# Minibinder variants against a (2Fe-2S)-binding protein

The target is a (2Fe-2S)-binding protein from Alphaproteobacteria.

Target sequence: MIEVDFVTSDGSRERLYGREGYTLMEVAVRAGIPGIRAECGGACACATCHVSVAPEWAERVGPPHLAEDMLLDSLDRTPTSRLACQVKLKAALNGLEVRVPE

Starting binder: SEALERRIREMRRAFEEFHEQTVAKIRREGATGEGPGYRGKTEADLEAQIARVRAIFEAAFDRYIAKVIAEN

A model of the two together, with the target as the first chain:
């Protein structure tokens, strides 16, 4: 199980666990994290899975590819913004921290 | 200009590839019923989701292209 901390916009922290190979979106949707909705069925194309990766984790998570970057530009993105559906859990990401925008 | 038009074509190509991958994932997980977001979905639900995905991608692409044009 890979541990992930979700920091919501009110400052609350939710520690969740997911299987390696699952996406960050799938973990958040299953747990009902506010601000990450199930309306896209885990596909993440509706831009409702926008998260900001904590700066110390950004290198390990890596940058978005071109198409994801285009989608992120339609949102109120930060330098570490990612779409949660594009971040697959792996052992190197155990302890990952992300912030859920409002 | 030719350079700008070439850039836009490249961006469209990348966008379509990502869209195809997203749709393939939706169909694969819907057909097996095994993806976390897809339990209980009918074929009509999946097609509606694919249509919403396409609309979102097109809107985002149009906004991005408008920015690129304005910056050149």
């Amino acid at each position: 199980m890979i541990e992930v901390d979700f920091v919501t916009s009110d400052g609350s922290r939710e520690r969740l666990y997911g299987r390696e190979g699952y996406t960050l979106m799938e973990v958040a949707v299953r747990a009902g994290i506010p601000g990450i909705r199930a309306e896209c069925g885990g596909a993440c194309a509706c831009a409702t899975c926008h998260v900001s990766v904590a700066p110390e984790w950004a290198e390990r998570v890596g940058p978005p590819h071109l198409a994801e970057d285009m989608l992120l530009d339609s949102l109120d993105r930060t330098p570490t913004s990612r779409l949660a559906c594009q971040v697959k859990l792996k052992a190197a990401l155990n302890g990952l921290e992300v912030r859920v925008p409002e | 200009s030719e350079a700008l038009e070439r850039r836009i074509r490249e961006m469209r190509r990348a966008f379509e590839e990502f869209h195809e991958q997203t749709v393939a994932k939706i169909r694969r997980e819907g057909a097996t019923g095994e993806g976390p977001g897809y339990r209980g979905k009918t074929e009509a639900d999946l097609e509606a989701q694919i249509a919403r995905v396409r609309a979102i991608f097109e809107a985002a692409f149009d906004r991005y292209i408008a920015k690129v044009i304005a910056e050149n």

All structures, and the effect of every mutation, are computed predictions rather than measurements.

## Variant 1: Glu29Tyr/Gly35Leu

Binder Glu29, in helix 1, sits near the like-charged target Glu26, while Gly35, in the binder's loop, has no stable contact. Predicted affinity increases greatly over the starting design, and this variant becomes the incumbent, the design on which further mutations are made.

Tyr29 hydrogen-bonds to target Glu26 and lies against Glu26, Gly41 and Gly42, and Leu35 meets target Glu26 and Arg30. Among other shifts, binder Arg28 gains a salt bridge to Glu26 and binder Lys25 a hydrogen bond to the target Cys85 backbone. Relieved repulsion and added packing probably help, but neither mutation can be credited alone.

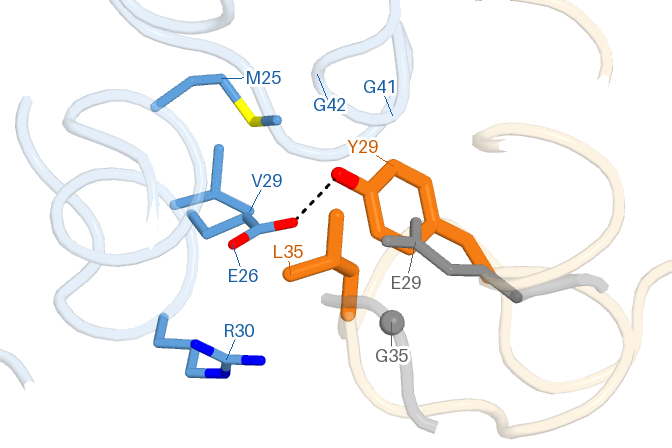
Glu29Tyr/Gly35Leu near target Glu26, Arg30, Gly41 and Gly42, with old side chains gray, new ones orange and target residues blue. Dashes in these pictures mark polar contacts in a single prediction; the text counts only contacts that most of the models share.

## Variant 2: Val53Leu

Binder Val53, in helix 2, rests on target Ala45. With leucine here, the modelled complex stays about as strong as before, and the incumbent stands.

Leu53 only grazes Ala45. The longer side chain seems to find no extra surface to cover.

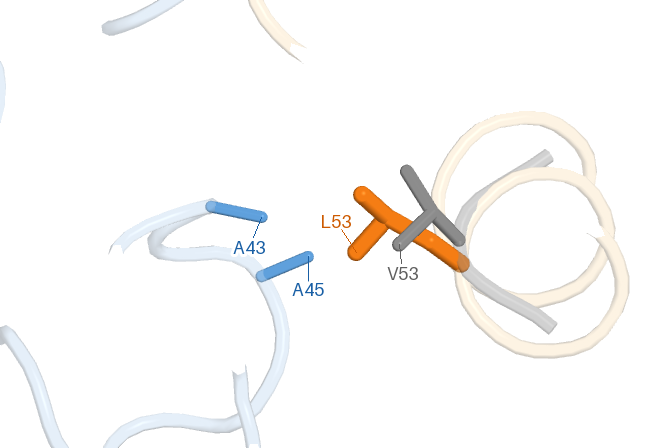
Val53Leu beside target Ala43 and Ala45.

## Variant 3: Glu34Phe

In the binder's loop, Glu34 forms a salt bridge with target Arg30 but also lies near the acidic target Glu26. With Glu34Phe, predicted affinity stays roughly where it was, so the mutation is not kept.

Phe34 contacts target Tyr22, Glu26 and Arg30, and its backbone hydrogen-bonds to Arg30. New packing and reduced repulsion may be offset by the lost salt bridge and by binder Arg39 now sitting near Arg30.

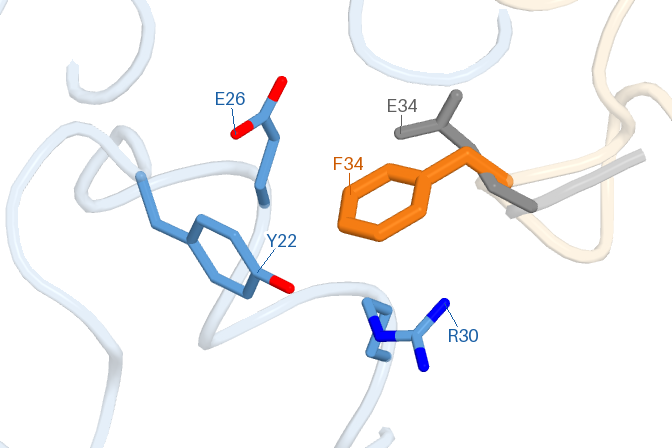
Glu34Phe with target Tyr22, Glu26 and Arg30.

## Variant 4: Lys67Leu

Binder Lys67, late in helix 2, makes a salt bridge with target Asp73. Outcome for Lys67Leu: the binder is predicted to be far looser than the incumbent. Lysine stays.

The variant cannot be placed reliably on the target, so its contacts are unknown. Leucine cannot pair with a carboxylate, which suggests that the salt bridge is an important anchor.

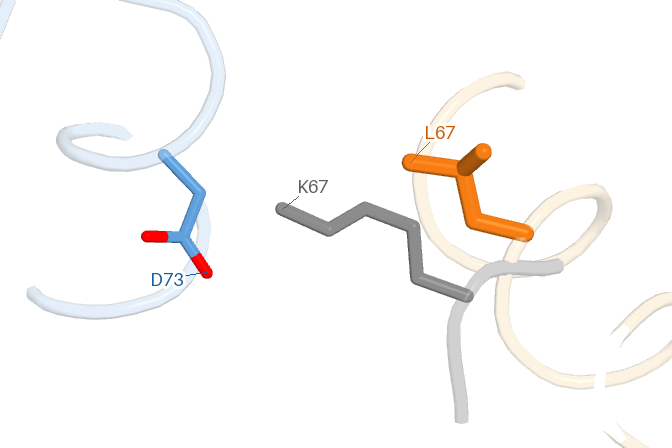
Lys67Leu and target Asp73.

## Variant 5: Phe15Met

Binder Phe15, in helix 1, only brushes target Ala67 and Met70. In predicted binding, the Phe15Met variant is improved, and it becomes the incumbent.

Met15 settles against target Met70 and Leu71. A flexible, unbranched side chain probably fits this hydrophobic patch more readily than a rigid ring. In the binder's loop, Leu35 also picks up target Met25, and Pro36 reaches target Arg30.

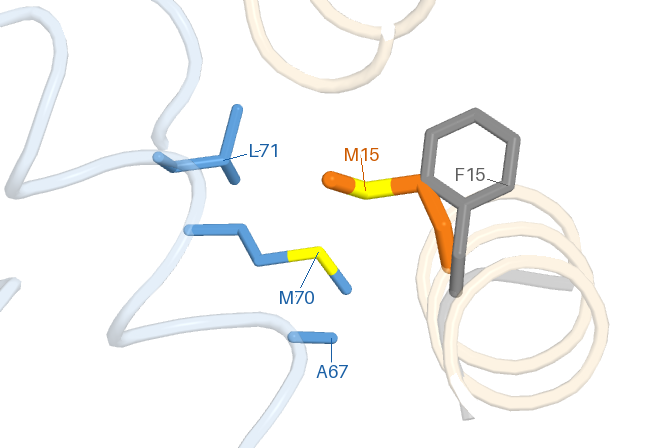
Phe15Met among target Ala67, Met70 and Leu71.

## Variant 6: Met11Phe/Lys67Arg

Binder Met11, in helix 1, contacts target Leu66 and Met70, and binder Lys67 pairs with target Asp73. Following the two mutations, computed affinity decreases sharply relative to the incumbent, and neither is kept.

Phe11 and Arg67 retain the same partners, and only the contact of binder Pro36 with target Arg30 disappears. The contacts do not explain so large a drop, and either mutation could be responsible.

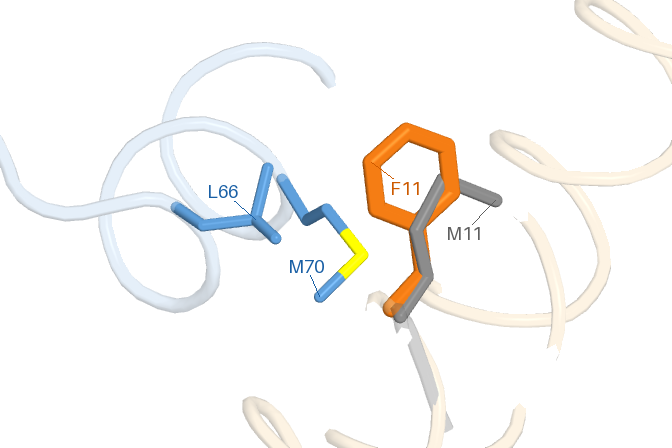
Met11Phe with target Leu66 and Met70.

## Variant 7: Gln21Arg

Binder Gln21, in helix 1, makes no lasting contact with the target. After Gln21Arg, the complex is predicted to hold about as well as before, leaving the incumbent in place.

Arg21 just skims target His65 and forms no salt bridge. The added charge apparently has no useful partner.

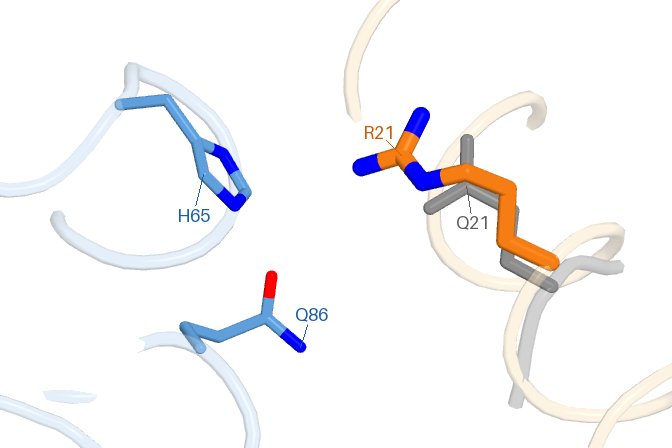
Gln21Arg near target His65 and Gln86.

## Variant 8: Ala14Trp

Binder Ala14, in helix 1, sits against target Leu66. With Ala14Trp, predicted affinity falls steeply, and alanine is retained.

Trp14 still touches Leu66, but binder Phe18 loses target His65 and binder Tyr64 loses target Asp73. Losses on both helices suggest that the bulky indole disturbs how the binder sits on the target.

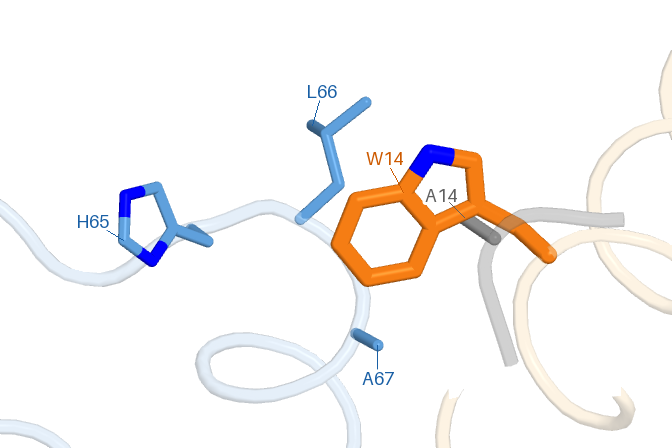
Ala14Trp beside target His65, Leu66 and Ala67.

## Variant 9: Phe18Tyr

Binder Phe18, in helix 1, nestles among target His65, Ala67, Leu71, Leu83 and Gln86. Outcome for Phe18Tyr: the binder is expected to be looser than the incumbent. The mutation is dropped.

Tyr18 gains a hydrogen bond to Gln86 but loses His65 and Leu83. The new bond probably fails to repay the lost packing and the cost of drawing a hydroxyl out of water.

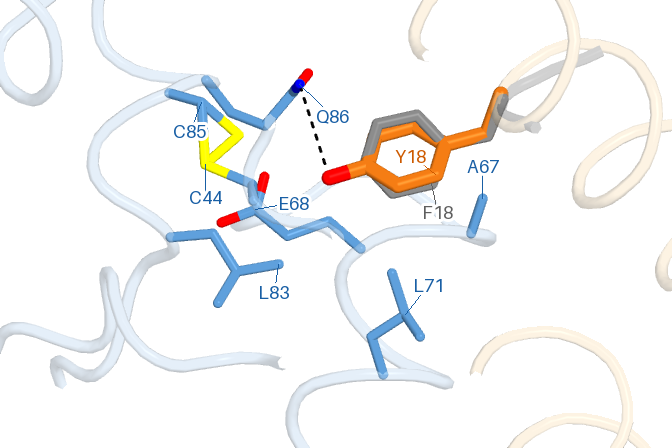
Phe18Tyr with target Ala67, Leu71, Leu83 and Gln86.

## Variant 10: Arg28Lys

Binder Arg28, near the end of helix 1, forms a salt bridge with target Glu26. In modelled binding, the Arg28Lys variant is essentially unchanged, and the incumbent remains.

Lys28 has no consistent partner, and the bond from binder Lys25 to the target Cys85 backbone is also lost. These interactions may contribute little, though a new contact between binder Phe18 and target Glu68 could compensate.

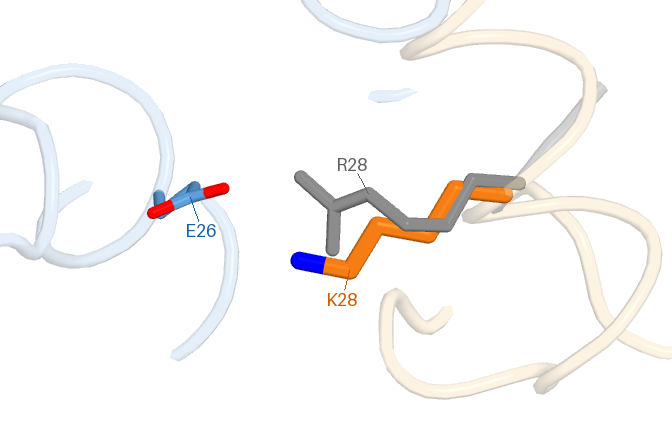
Arg28Lys and target Glu26.

## Variant 11: Met15Phe/Glu34Trp

Binder Met15 lies on target Met70 and Leu71. Binder Glu34 sits near target Glu26, with its backbone hydrogen-bonded to target Arg30. Following both mutations, predicted affinity decreases greatly against the incumbent, and both are discarded.

Phe15 again makes only glancing contact. Trp34 keeps the backbone bond and covers target Tyr22, Glu26 and Arg30, while binder Arg28 loses its salt bridge. Undoing the favorable Phe15Met likely explains some of the drop, but the tryptophan's share is unresolved.

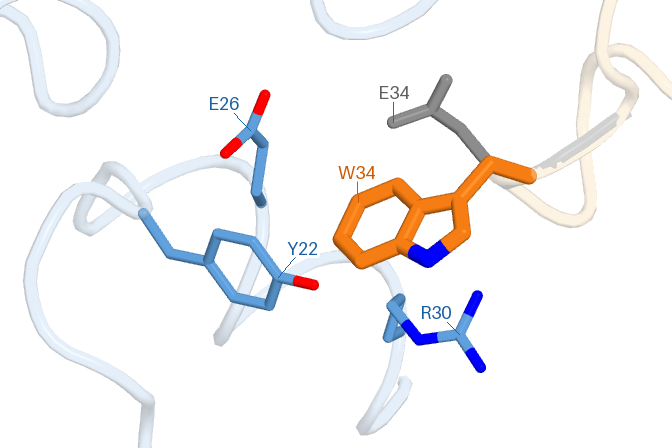
Glu34Trp with target Tyr22, Glu26 and Arg30.

## Variant 12: Phe61Met

Binder Phe61, in helix 2, leans on target Met70. Owing to Phe61Met, the modelled complex strengthens, and this variant becomes the incumbent.

Met61 hardly reaches Met70, so the contacts do not account for the gain. One possibility is that a more pliable side chain lets the binder's helices settle together better.

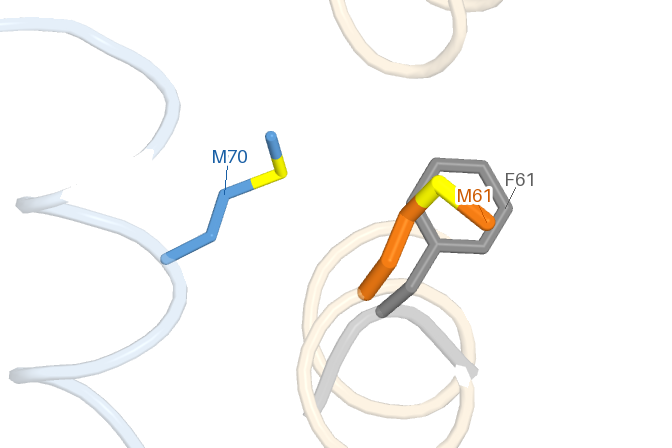
Phe61Met beside target Met70.

## Variant 13: Ile26Trp

Binder Ile26, in helix 1, contacts Ala43 in a target loop. With Ile26Trp, computed affinity falls far below the incumbent's, so isoleucine stays.

Trp26 touches target Cys40 as well as Ala43, so lost contact is not the explanation. The large ring may be hard to accommodate against this cysteine-rich loop.

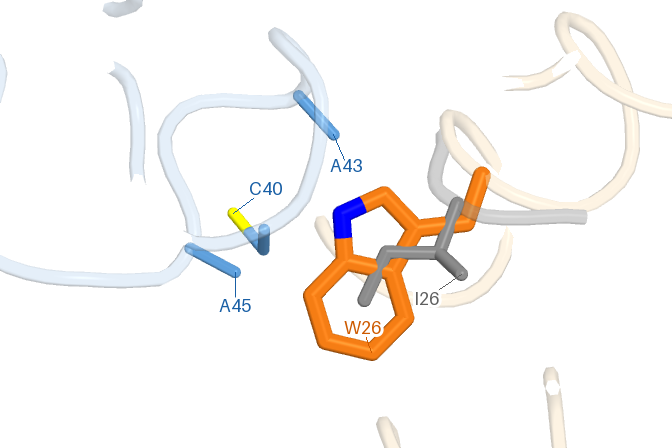
Ile26Trp near target Cys40, Ala43 and Ala45.

## Variant 14: Gln49Ser/Tyr64Phe

In binder helix 2, Gln49 hydrogen-bonds to the target Cys40 backbone, while Tyr64 hydrogen-bonds to target Asp69 and rests on Met70 and Asp73. Outcome for the pair: the binder is predicted to be much looser than the incumbent. Neither mutation is carried forward.

Ser49 has no stable contact, and Phe64 keeps only Met70. Both hydrogen bonds vanish, a plausible cause of the drop, although their separate costs are unknown. New contacts from binder Tyr38 and Phe57 to the target loop apparently do not make up for them.

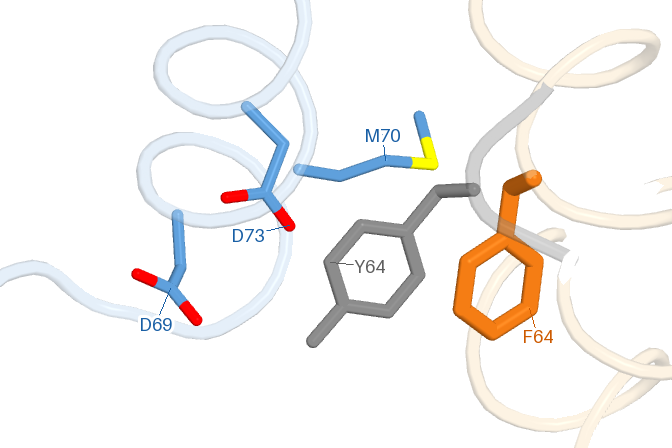
Tyr64Phe with target Asp69, Met70 and Asp73.

## Variant 15: Leu35Gln

Leu35, in the binder's loop, fits against target Met25, Glu26, Arg30 and Gly41. Predicted binding of the Leu35Gln variant is impaired, and leucine is retained.

Gln35 only brushes target Glu26 and Val29, and binder Lys25 loses its bond to target Cys85. Despite its charged residues, this patch seems to prefer a nonpolar partner, perhaps one that can lie along the carbon stems of those side chains.

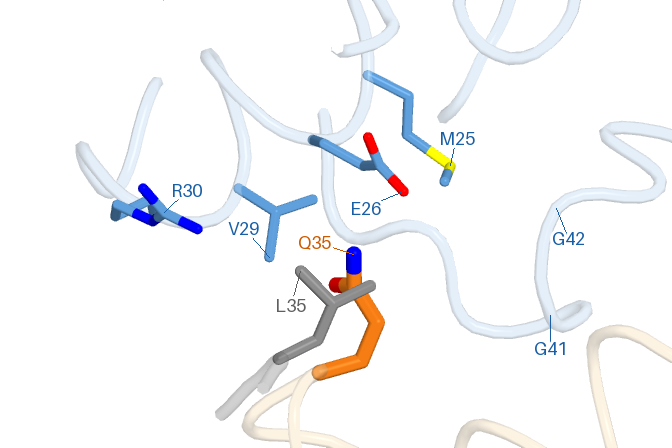
Leu35Gln among target Met25, Glu26, Val29, Arg30 and Gly41.

## Variant 16: Gly37Glu

Gly37, in the binder's loop, makes marginal contact with target Ala38. Following Gly37Glu, predicted affinity is maintained at about the incumbent's level, and the mutation is not adopted.

Glu37 lies against Ala38 and hydrogen-bonds to its backbone, and binder Val53 gains target Cys40. The cost of desolvating and ordering a glutamate may cancel these additions.

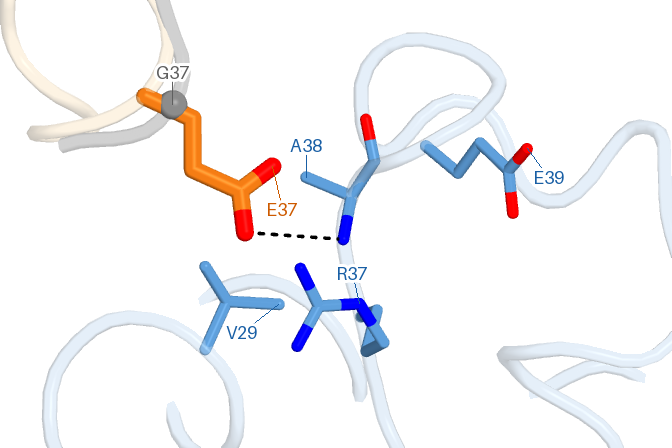
Gly37Glu near target Arg37, Ala38 and Glu39.

## The best-ranked design

The best design carries Phe15Met/Glu29Tyr/Gly35Leu/Phe61Met. It is predicted to bind far better than the start, and its interface is modelled with confidence.

Sequence: SEALERRIREMRRAMEEFHEQTVAKIRRYGATGELPGYRGKTEADLEAQIARVRAIFEAAMDRYIAKVIAEN

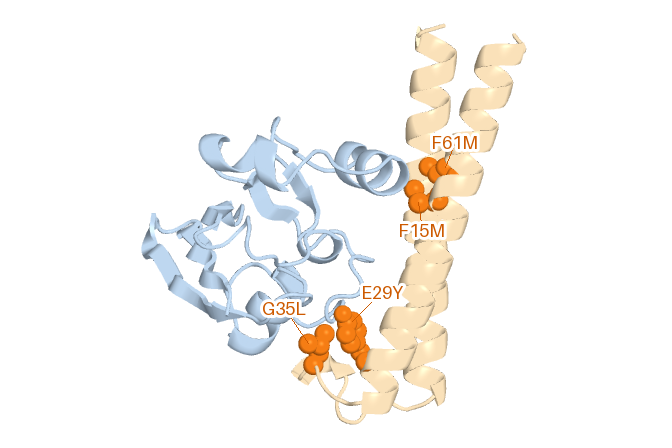
The whole complex, with the target pale blue, the binder pale orange and the side chains that differ from the start as orange spheres.

## What this target wants from a binder

Along the target's helical stretch from Leu66 to Asp73, the predictions favor closely fitted hydrophobic side chains: a small Ala14 against target Leu66, a flexible Met15 on target Met70 and Leu71, and Phe18 without an added hydroxyl. Methionine also outranks phenylalanine at binder position 61. Beside this patch, the favored design pairs Lys67 with target Asp73. It also retains Met11, Tyr64 bonded to target Asp69, and Gln49 bonded to the target Cys40 backbone, though these three are tested only in double mutants.

Around target Glu26 and the loop from Cys40 to Ala45, the predictions favor a medium-sized Ile26, a nonpolar Leu35 and, in combination with it, an uncharged, hydrogen-bonding Tyr29. The single mutations tried at binder positions 21, 28, 34, 37 and 53 make little difference, even when they add contacts.

The predictions disfavor tryptophan at binder positions 14 and 26, added polarity at 18 and 35, and loss of the positive charge at 67. They also count against the pairs Met11Phe/Lys67Arg, Met15Phe/Glu34Trp and Gln49Ser/Tyr64Phe.